An arginine stands out on this target, on a loop where the binder's tail end meets it through backbone hydrogen bonds rather than through a side chain. The target is 2'-5' RNA ligase from Devosia, and the binder is an 81-residue minibinder.

Target sequence: MALAVSLIFDDDIDKAVRQIWQMLAAEGVCDVMQGLGYPPHVSLLVSDDDAIEADLRSMMAALSQIRAMDLMLGPVRHFPDTSIVWLNCDGGAALMDLHRHLADRAPAGAIRPHYQPGQWTPHVTLQMTGDRVRGEALASSAWSLPRRGRAVRLELARFMPVVPLAGIALS
Starting binder: SNERPGETPIEQFKRLIKQIREVLKDLKSKKARERFGDLAMMTVILVRQNQILPEIEKDGGLKKDVELYKKLVEKVKPYIG

Predicted structure:
Amino acid sequence: MALAVSLIFDDDIDKAVRQIWQMLAAEGVCDVMQGLGYPPHVSLLVSDDDAIEADLRSMMAALSQIRAMDLMLGPVRHFPDTSIVWLNCDGGAALMDLHRHLADRAPAGAIRPHYQPGQWTPHVTLQMTGDRVRGEALASSAWSLPRRGRAVRLELARFMPVVPLAGIALS
Amino acid sequence: SNERPGETPIEQFKRLIKQIREVLKDLKSKKARERFGDLAMMTVILVRQNQILPEIEKDGGLKKDVELYKKLVEKVKPYIG
Repeated sequence: MALAVSLIFDDDIDKAVRQIWQMLAAEGVCDVMQGLGYPPHVSLLVSDDDAIEADLRSMMAALSQIRAMDLMLGPVRHFPDTSIVWLNCDGGAALMDLHRHLADRAPAGAIRPHYQPGQWTPHVTLQMTGDRVRGEALASSAWSLPRRGRAVRLELARFMPVVPLAGIALS
Repeated sequence: SNERPGETPIEQFKRLIKQIREVLKDLKSKKARERFGDLAMMTVILVRQNQILPEIEKDGGLKKDVELYKKLVEKVKPYIG
């Protein structure tokens, strides 16, 4: 079980990603994301330490003035030696600054290594299990060009099972 | 999904563990390593989403399966919430 702080998208991107999740499930490739119980998201940091929940809530409350940001989503990629298929996410300096701000303020040693500044690959998960080659091909066909989206909410949740804990709107 | 009609989460756990043991016999190819990663992720997601860890830990007949499961958790930890 883990805690995650994640960006949530505008309605257009949310719908488009959910349609890919639905397609992968309908094709028998992967139903994990469709059944997740959480919207399409980019995780900014992840911790296996339940003790830092209060710290993360405080950090989020201090961010009540952060602005919504544009993200370029795509191309479709995968992680080596896994069945994980994802959308590349590029938000430029605004995204990287938000990530660094949160990571620098989290309790020392509490954040997973892949979420340390300089080690983080921002992405939107499309598939976690199943036939990676087929899933990547289907997803790439459905998301053939990079697409602009808007991050509109920051949320703290416990994964898995998903339990939403706190959230703020981005202005 | 890897579900079968009428199969309980614990039955699915046992079947996935059996598949993992088979794939672990030979991890030479990139395809085999990717298959192992996929099965490991399926198993960890199954156990977490269905919250069956307490049940399988109590079952003495599953002791070796639970030992393997804990190694799978460490393998998928970088990628799972």

That arginine is R112. Around it the target offers a mixed surface: greasy patches at V32, F79, I84, M128 and F159, acidic D48 and D81, basic R132, and small polar spots at S83, T129 and G130. The binder covers it with helix 2, helix 4 and the short tail after helix 4. In the starting design, binder E34 pairs with target R132, D38 hydrogen-bonds to S83 and to the backbone of G130, M41 and I45 cover greasy ground, and Y79 lies against F79, T82 and I84. The structures are models, and each verdict on binding is a computed judgment of the interface that no experiment has tested.

The first candidate makes one swap, Q49→E, near the end of helix 2. Q49 rests against target M160. Predicted affinity stays level, and the reference stands. E49 keeps the same contact with M160. The added negative charge probably matters little because it finds no partner here.

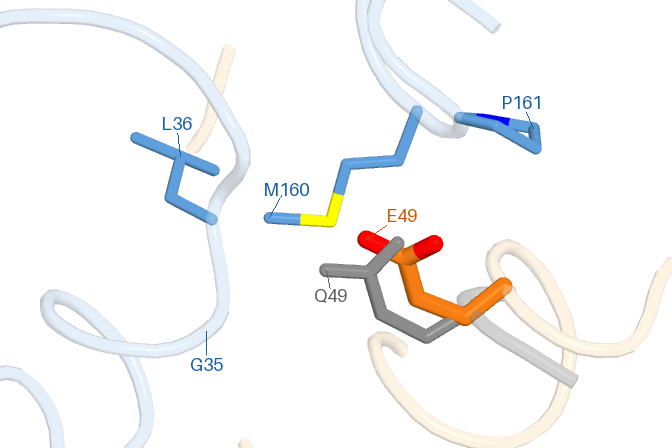
Close-up of Q49→E with target residues G35, L36, M160 and P161; the old side chain is gray, the new one orange and the target blue. Each close-up shows one of several predicted models, with close polar atoms joined by dashes; only those that persist from model to model count as bonds in the text.

The next candidate combines G37→M + Q49→N + I80→M + G81→Y. G37, on helix 2, only grazes target D81; Q49 touches M160; I80, in the tail, covers M128 and gives a backbone hydrogen bond to R112; G81, the final residue, lightly meets A2, R112 and F159. The set is predicted to strengthen binding, and it becomes the reference. Y81 now lies over V46 and F159 and hydrogen-bonds to H41 and S43. M37 makes light contact with D81 and T82, M80 keeps the backbone bond to R112, and N49 has no steady contact. Some contacts of M41 and I45 disappear. An aromatic ring with a hydroxyl suits a spot that is part greasy and part polar, but the four swaps came together, so their shares are unknown.

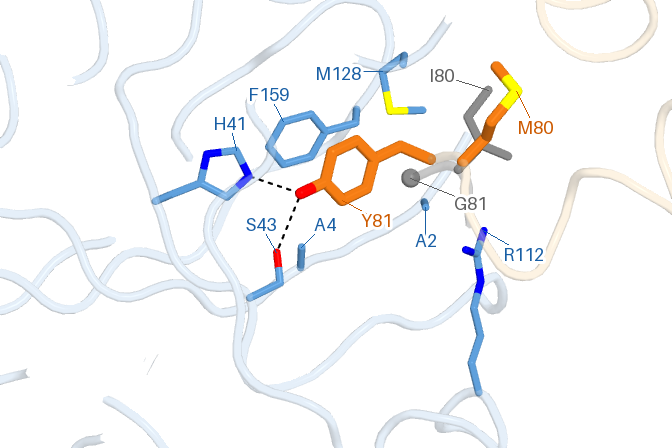
Close-up of G81→Y and I80→M with target residues A2, A4, H41, S43, R112, M128 and F159.

Now R33→Y + E34→A + D38→S + I45→F, all on helix 2. R33 forms a salt bridge with target D81, E34 forms one with R132, D38 bonds to S83 and the backbone of G130, and I45 sits against V32. Predicted affinity falls, and the reference is kept. Y33 still touches D81 but without the charge pairing, A34 has only slight contact, and S38 keeps the G130 bond but loses S83. F45 reaches further, to V32, M128 and M160. The lost charge pairs may outweigh that extra greasy contact, though the swaps cannot be separated.

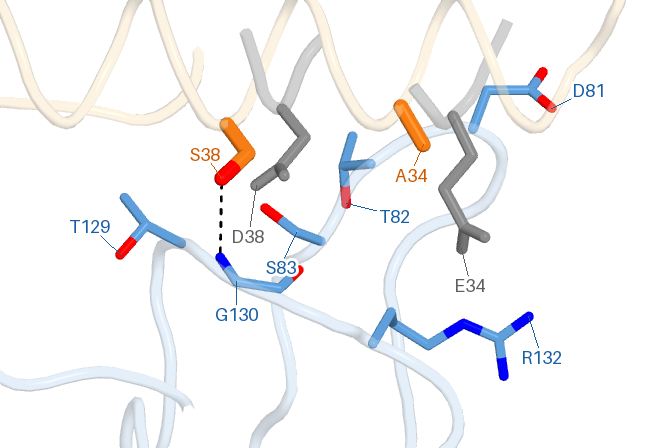
Close-up of D38→S and E34→A with target residues D81, T82, S83, T129, G130 and R132.

The following candidate carries M42→Q + K77→R + Y79→D + Y81→N. M42 touches target T129; K77, on helix 4, lies by D48 and gives a backbone hydrogen bond to R112; Y79 covers F79, T82 and I84; Y81 holds H41, S43, V46 and F159. Predicted affinity falls steeply, and the reference remains. Q42 still meets T129, and R77 gains a salt bridge with D48. D79, however, keeps only I84, and N81 has just a hydrogen bond to T125. Two aromatic side chains have given way to small polar ones on partly greasy ground, a likely cost within this mixed set.

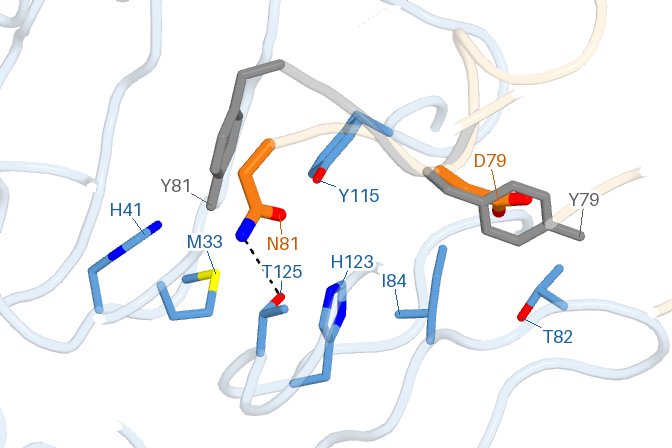
Close-up of Y81→N and Y79→D with target residues M33, H41, T82, I84, Y115, H123 and T125, the old binder laid onto the new pose.

One swap alone comes next: Y81→G, which removes the tail side chain that bonds to H41 and S43 and covers V46 and F159. The swap is predicted to weaken binding, so Y81 stays in the reference. G81 still reaches H41 and S43 through its backbone, while M41 and I45 pick up contacts with T129, M128 and M160. Since nothing else was changed, the loss points to the tyrosine side chain itself, probably its bulk against V46 and F159.

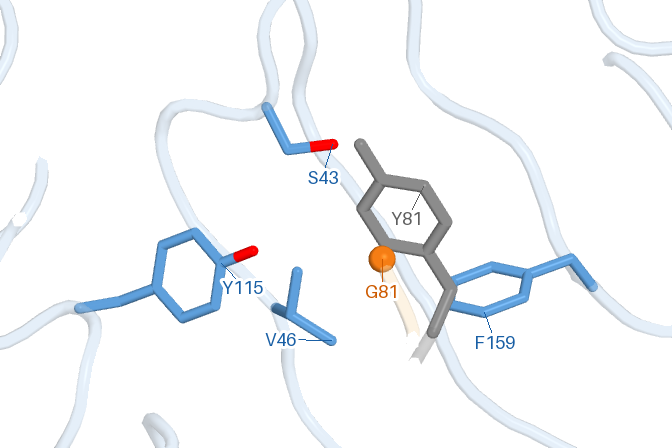
Close-up of Y81→G with target residues S43, V46, Y115 and F159, the old binder laid onto the new pose.

The next set is K30→L + R33→H + D38→S + P78→A. K30 lightly meets D81, R33 pairs with D81, D38 bonds to S83 and the backbone of G130, and P78, on helix 4, grazes R112 and H114. The predicted drop is large, and the reference is unchanged. The model offers no placement it can trust, so there are no new contacts to read. Weaker charge pairing with D81 is a possible factor, but the contacts cannot confirm it.

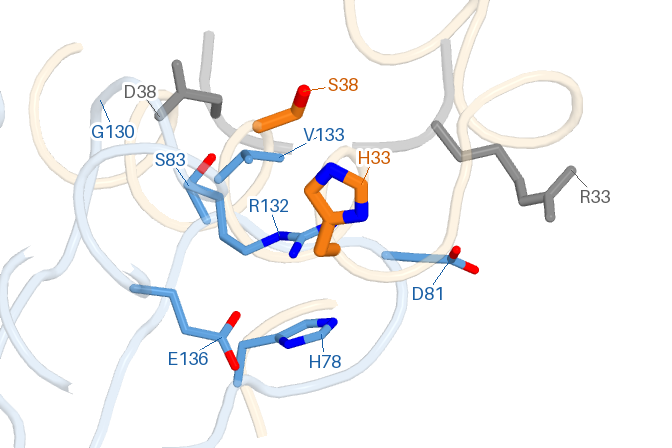
Close-up of D38→S and R33→H with target residues H78, D81, S83, G130, R132, V133 and E136, the variant laid onto the earlier design's pose.

R21→K + M37→R + G61→E + Y81→F follows. R21 and G61 have no steady target contact, M37 lies lightly by D81 and T82, and Y81 makes its polar and greasy contacts in the tail. This candidate is predicted to bind far more weakly, and the reference holds. R37 hydrogen-bonds to the backbone of D81, while R33 loses its salt bridge there. F81 settles against M33, L36, M128, F159 and M160, away from H41 and S43. Without a hydroxyl, the ring has nothing to offer those two polar residues, which may contribute to the fall.

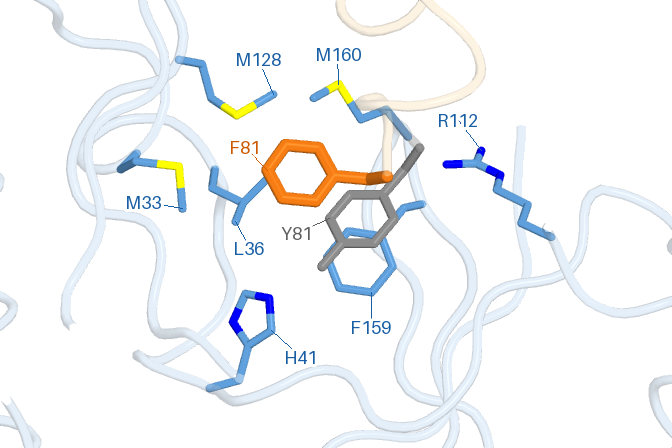
Close-up of Y81→F with target residues M33, L36, H41, R112, M128, F159 and M160.

Then E34→L + D38→E + Y79→H + Y81→L. In the reference E34 pairs with R132, D38 bonds to S83 and G130, Y79 covers F79, T82 and I84, and Y81 anchors the tail. Predicted affinity drops sharply; the reference is retained. L34 touches only D81, E38 keeps the G130 bond but not S83, H79 keeps only T82, and L81 still covers V46 and F159 but loses both hydrogen bonds. The shared theme is lost polar and charged pairing, though no single swap can be blamed.

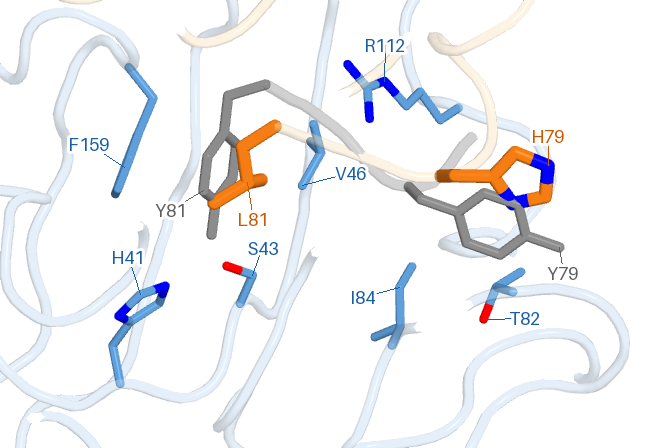
Close-up of Y81→L and Y79→H with target residues H41, S43, V46, T82, I84, R112 and F159.

A related set is E34→H + M37→H + Y79→L + Y81→I. It replaces the partner of R132, the light contact by D81 and T82, and both tyrosines. Binding is again predicted to weaken greatly, and the reference stays. No dependable pose emerges, so contacts cannot explain the result. Histidine in place of glutamate does remove a negative charge facing R132, which is unlikely to help.

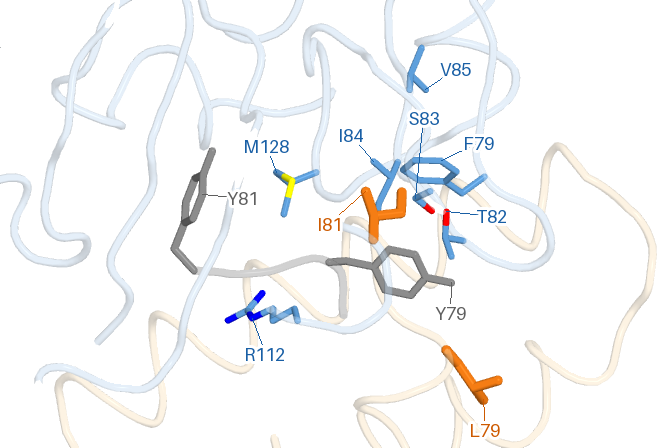
Close-up of Y81→I and Y79→L with target residues F79, T82, S83, I84, V85, R112 and M128, the variant laid onto the earlier design's pose.

The notebook returns to helix 2 with N49→E alone. N49 has no steady contact with the target. Predicted affinity is essentially unchanged, and N49 is kept. E49 also finds no steady contact, so a change of charge here probably has little to act on.

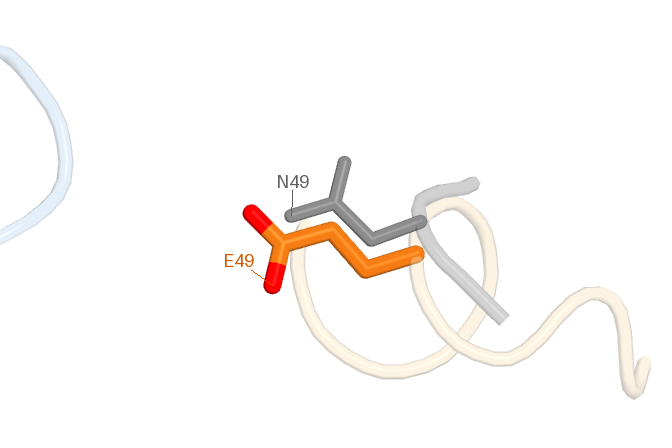
Close-up of N49→E, where no target residue is close enough to be drawn.

K30→R + R33→H + K77→E + Y79→F comes next. K30 lies lightly by D81, R33 pairs with D81, K77 sits beside D48, and Y79 covers F79, T82 and I84. The candidate is predicted to weaken binding, and the reference is not replaced. F79 keeps all three of its contacts. E77 gains a salt bridge with R112 but puts a like charge near D48; H33 barely meets D81; and Y81, itself unchanged, loses H41, S43 and V46. The weakened charge pairing at D81 and the repulsion at D48 are plausible contributors.

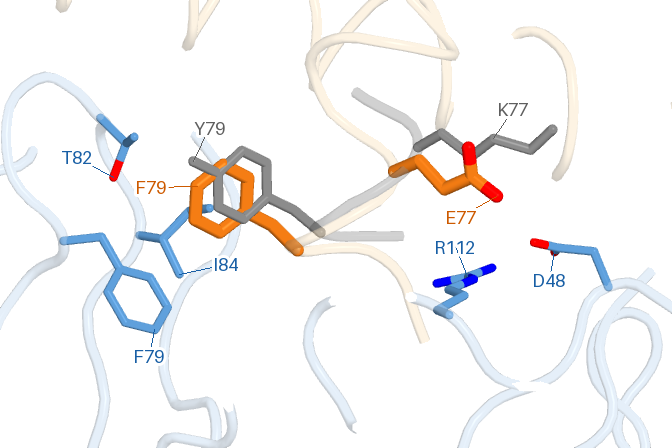
Close-up of Y79→F and K77→E with target residues D48, F79, T82, I84 and R112.

K77→H is then tried by itself, at the helix 4 position that lies against D48 and bonds to R112 through its backbone. Predicted affinity comes out even, and K77 remains. H77 hydrogen-bonds to D48, touches R112 and keeps the backbone bond. The position probably tolerates the swap because both neighbors are still engaged.

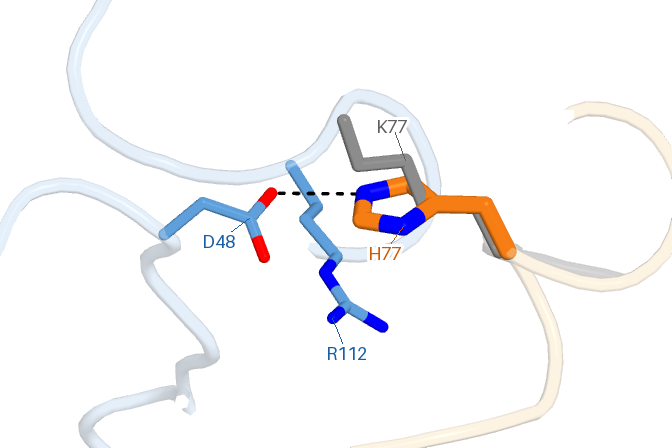
Close-up of K77→H with target residues D48 and R112.

The next candidate has S1→M + K30→E + K64→E + Y81→G. S1, at the start of the chain, grazes G28; K30 lies near D81; K64 touches nothing steadily; Y81 holds the tail in place. Predicted affinity falls, and the reference carries on. M1 gains V29 and C30, but E30 brings a like charge to D81, and G81 keeps only backbone bonds to H41 and S43. The missing tyrosine side chain probably contributes, as its removal alone was also unfavorable.

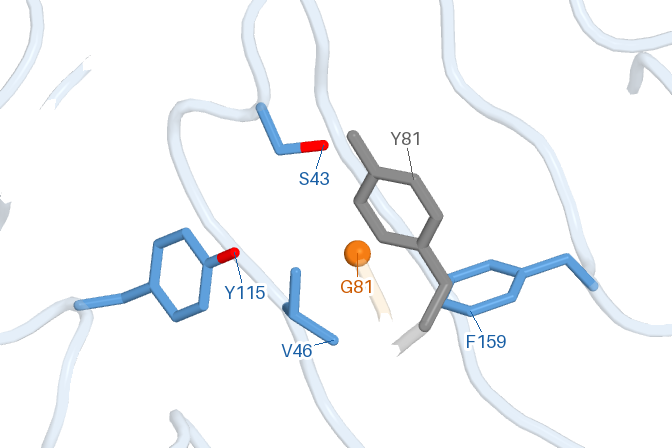
Close-up of Y81→G with target residues S43, V46, Y115 and F159, the old binder laid onto the new pose.

M37→F is a single swap on helix 2, where M37 only lightly meets D81 and T82. It is predicted to strengthen binding, and F37 enters the reference. F37 lies against T82, S83 and I84. M41 gains T129 but loses I84, and D38 loses its bond to S83. The larger aromatic surface likely fills this area better than methionine did.

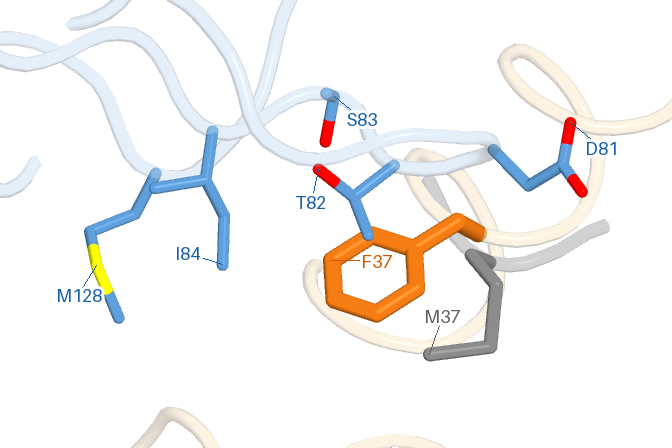
Close-up of M37→F with target residues D81, T82, S83, I84 and M128.

Against this newer reference stands S1→M + E34→I + F36→L + Y81→G. S1 grazes D31, E34 pairs with R132, F36 has no steady target contact, and Y81 covers A2, V46 and F159 while bonding to H41 and S43. Predicted affinity falls by a wide margin, and the reference survives. M1 rests on D31, and I34 touches D81 but not R132. K30 takes up a salt bridge with D81 as R33 loses its own, and G81 keeps one backbone bond, to S43. Losing both the charge at 34 and the ring at 81 is a likely part of the cost.

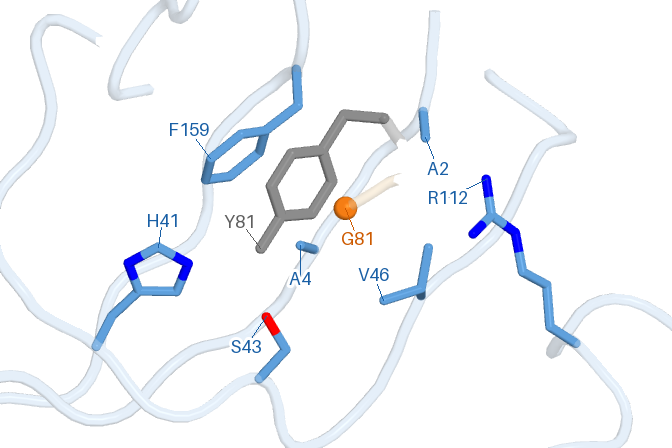
Close-up of Y81→G with target residues A2, A4, H41, S43, V46, R112 and F159.

The best design overall is the reference with F37, N49, M80 and Y81, predicted to bind far better than the start.

Final binder: SNERPGETPIEQFKRLIKQIREVLKDLKSKKARERFFDLAMMTVILVRNNQILPEIEKDGGLKKDVELYKKLVEKVKPYMY

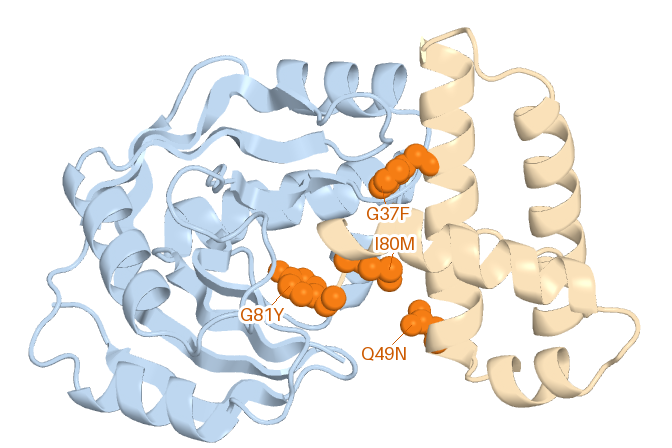
The whole final complex, target pale blue and binder pale orange, with the side chains that differ from the start as orange spheres.

What the predictions favor is a binder that matches greasy and polar ground side by side. Position 81 wants tyrosine: glycine alone is predicted to be worse, and asparagine, phenylalanine, leucine and isoleucine appear only in sets that lose. Position 37 favors phenylalanine over methionine, against T82, S83 and I84; arginine and histidine there were tried only in losing sets.

On helix 2, the modelled interface keeps an acid at 34 facing R132, an arginine at 33 facing D81, and an aspartate at 38 near S83, T129 and G130. Every replacement at these three positions sits in a weaker candidate, but always with other swaps, so their individual value is likely rather than shown. The same doubt covers Y79, whose ring lies against F79, T82 and I84; phenylalanine keeps those contacts, yet it was never tested alone.

Positions 49 and 77 look more forgiving: glutamate at 49 and histidine at 77 each leave the prediction level. The things to avoid are a bare or small polar tail end, uncharged side chains facing R132 or D81, and negative charge beside D48 or D81, the last two with the caution that mixed sets deserve.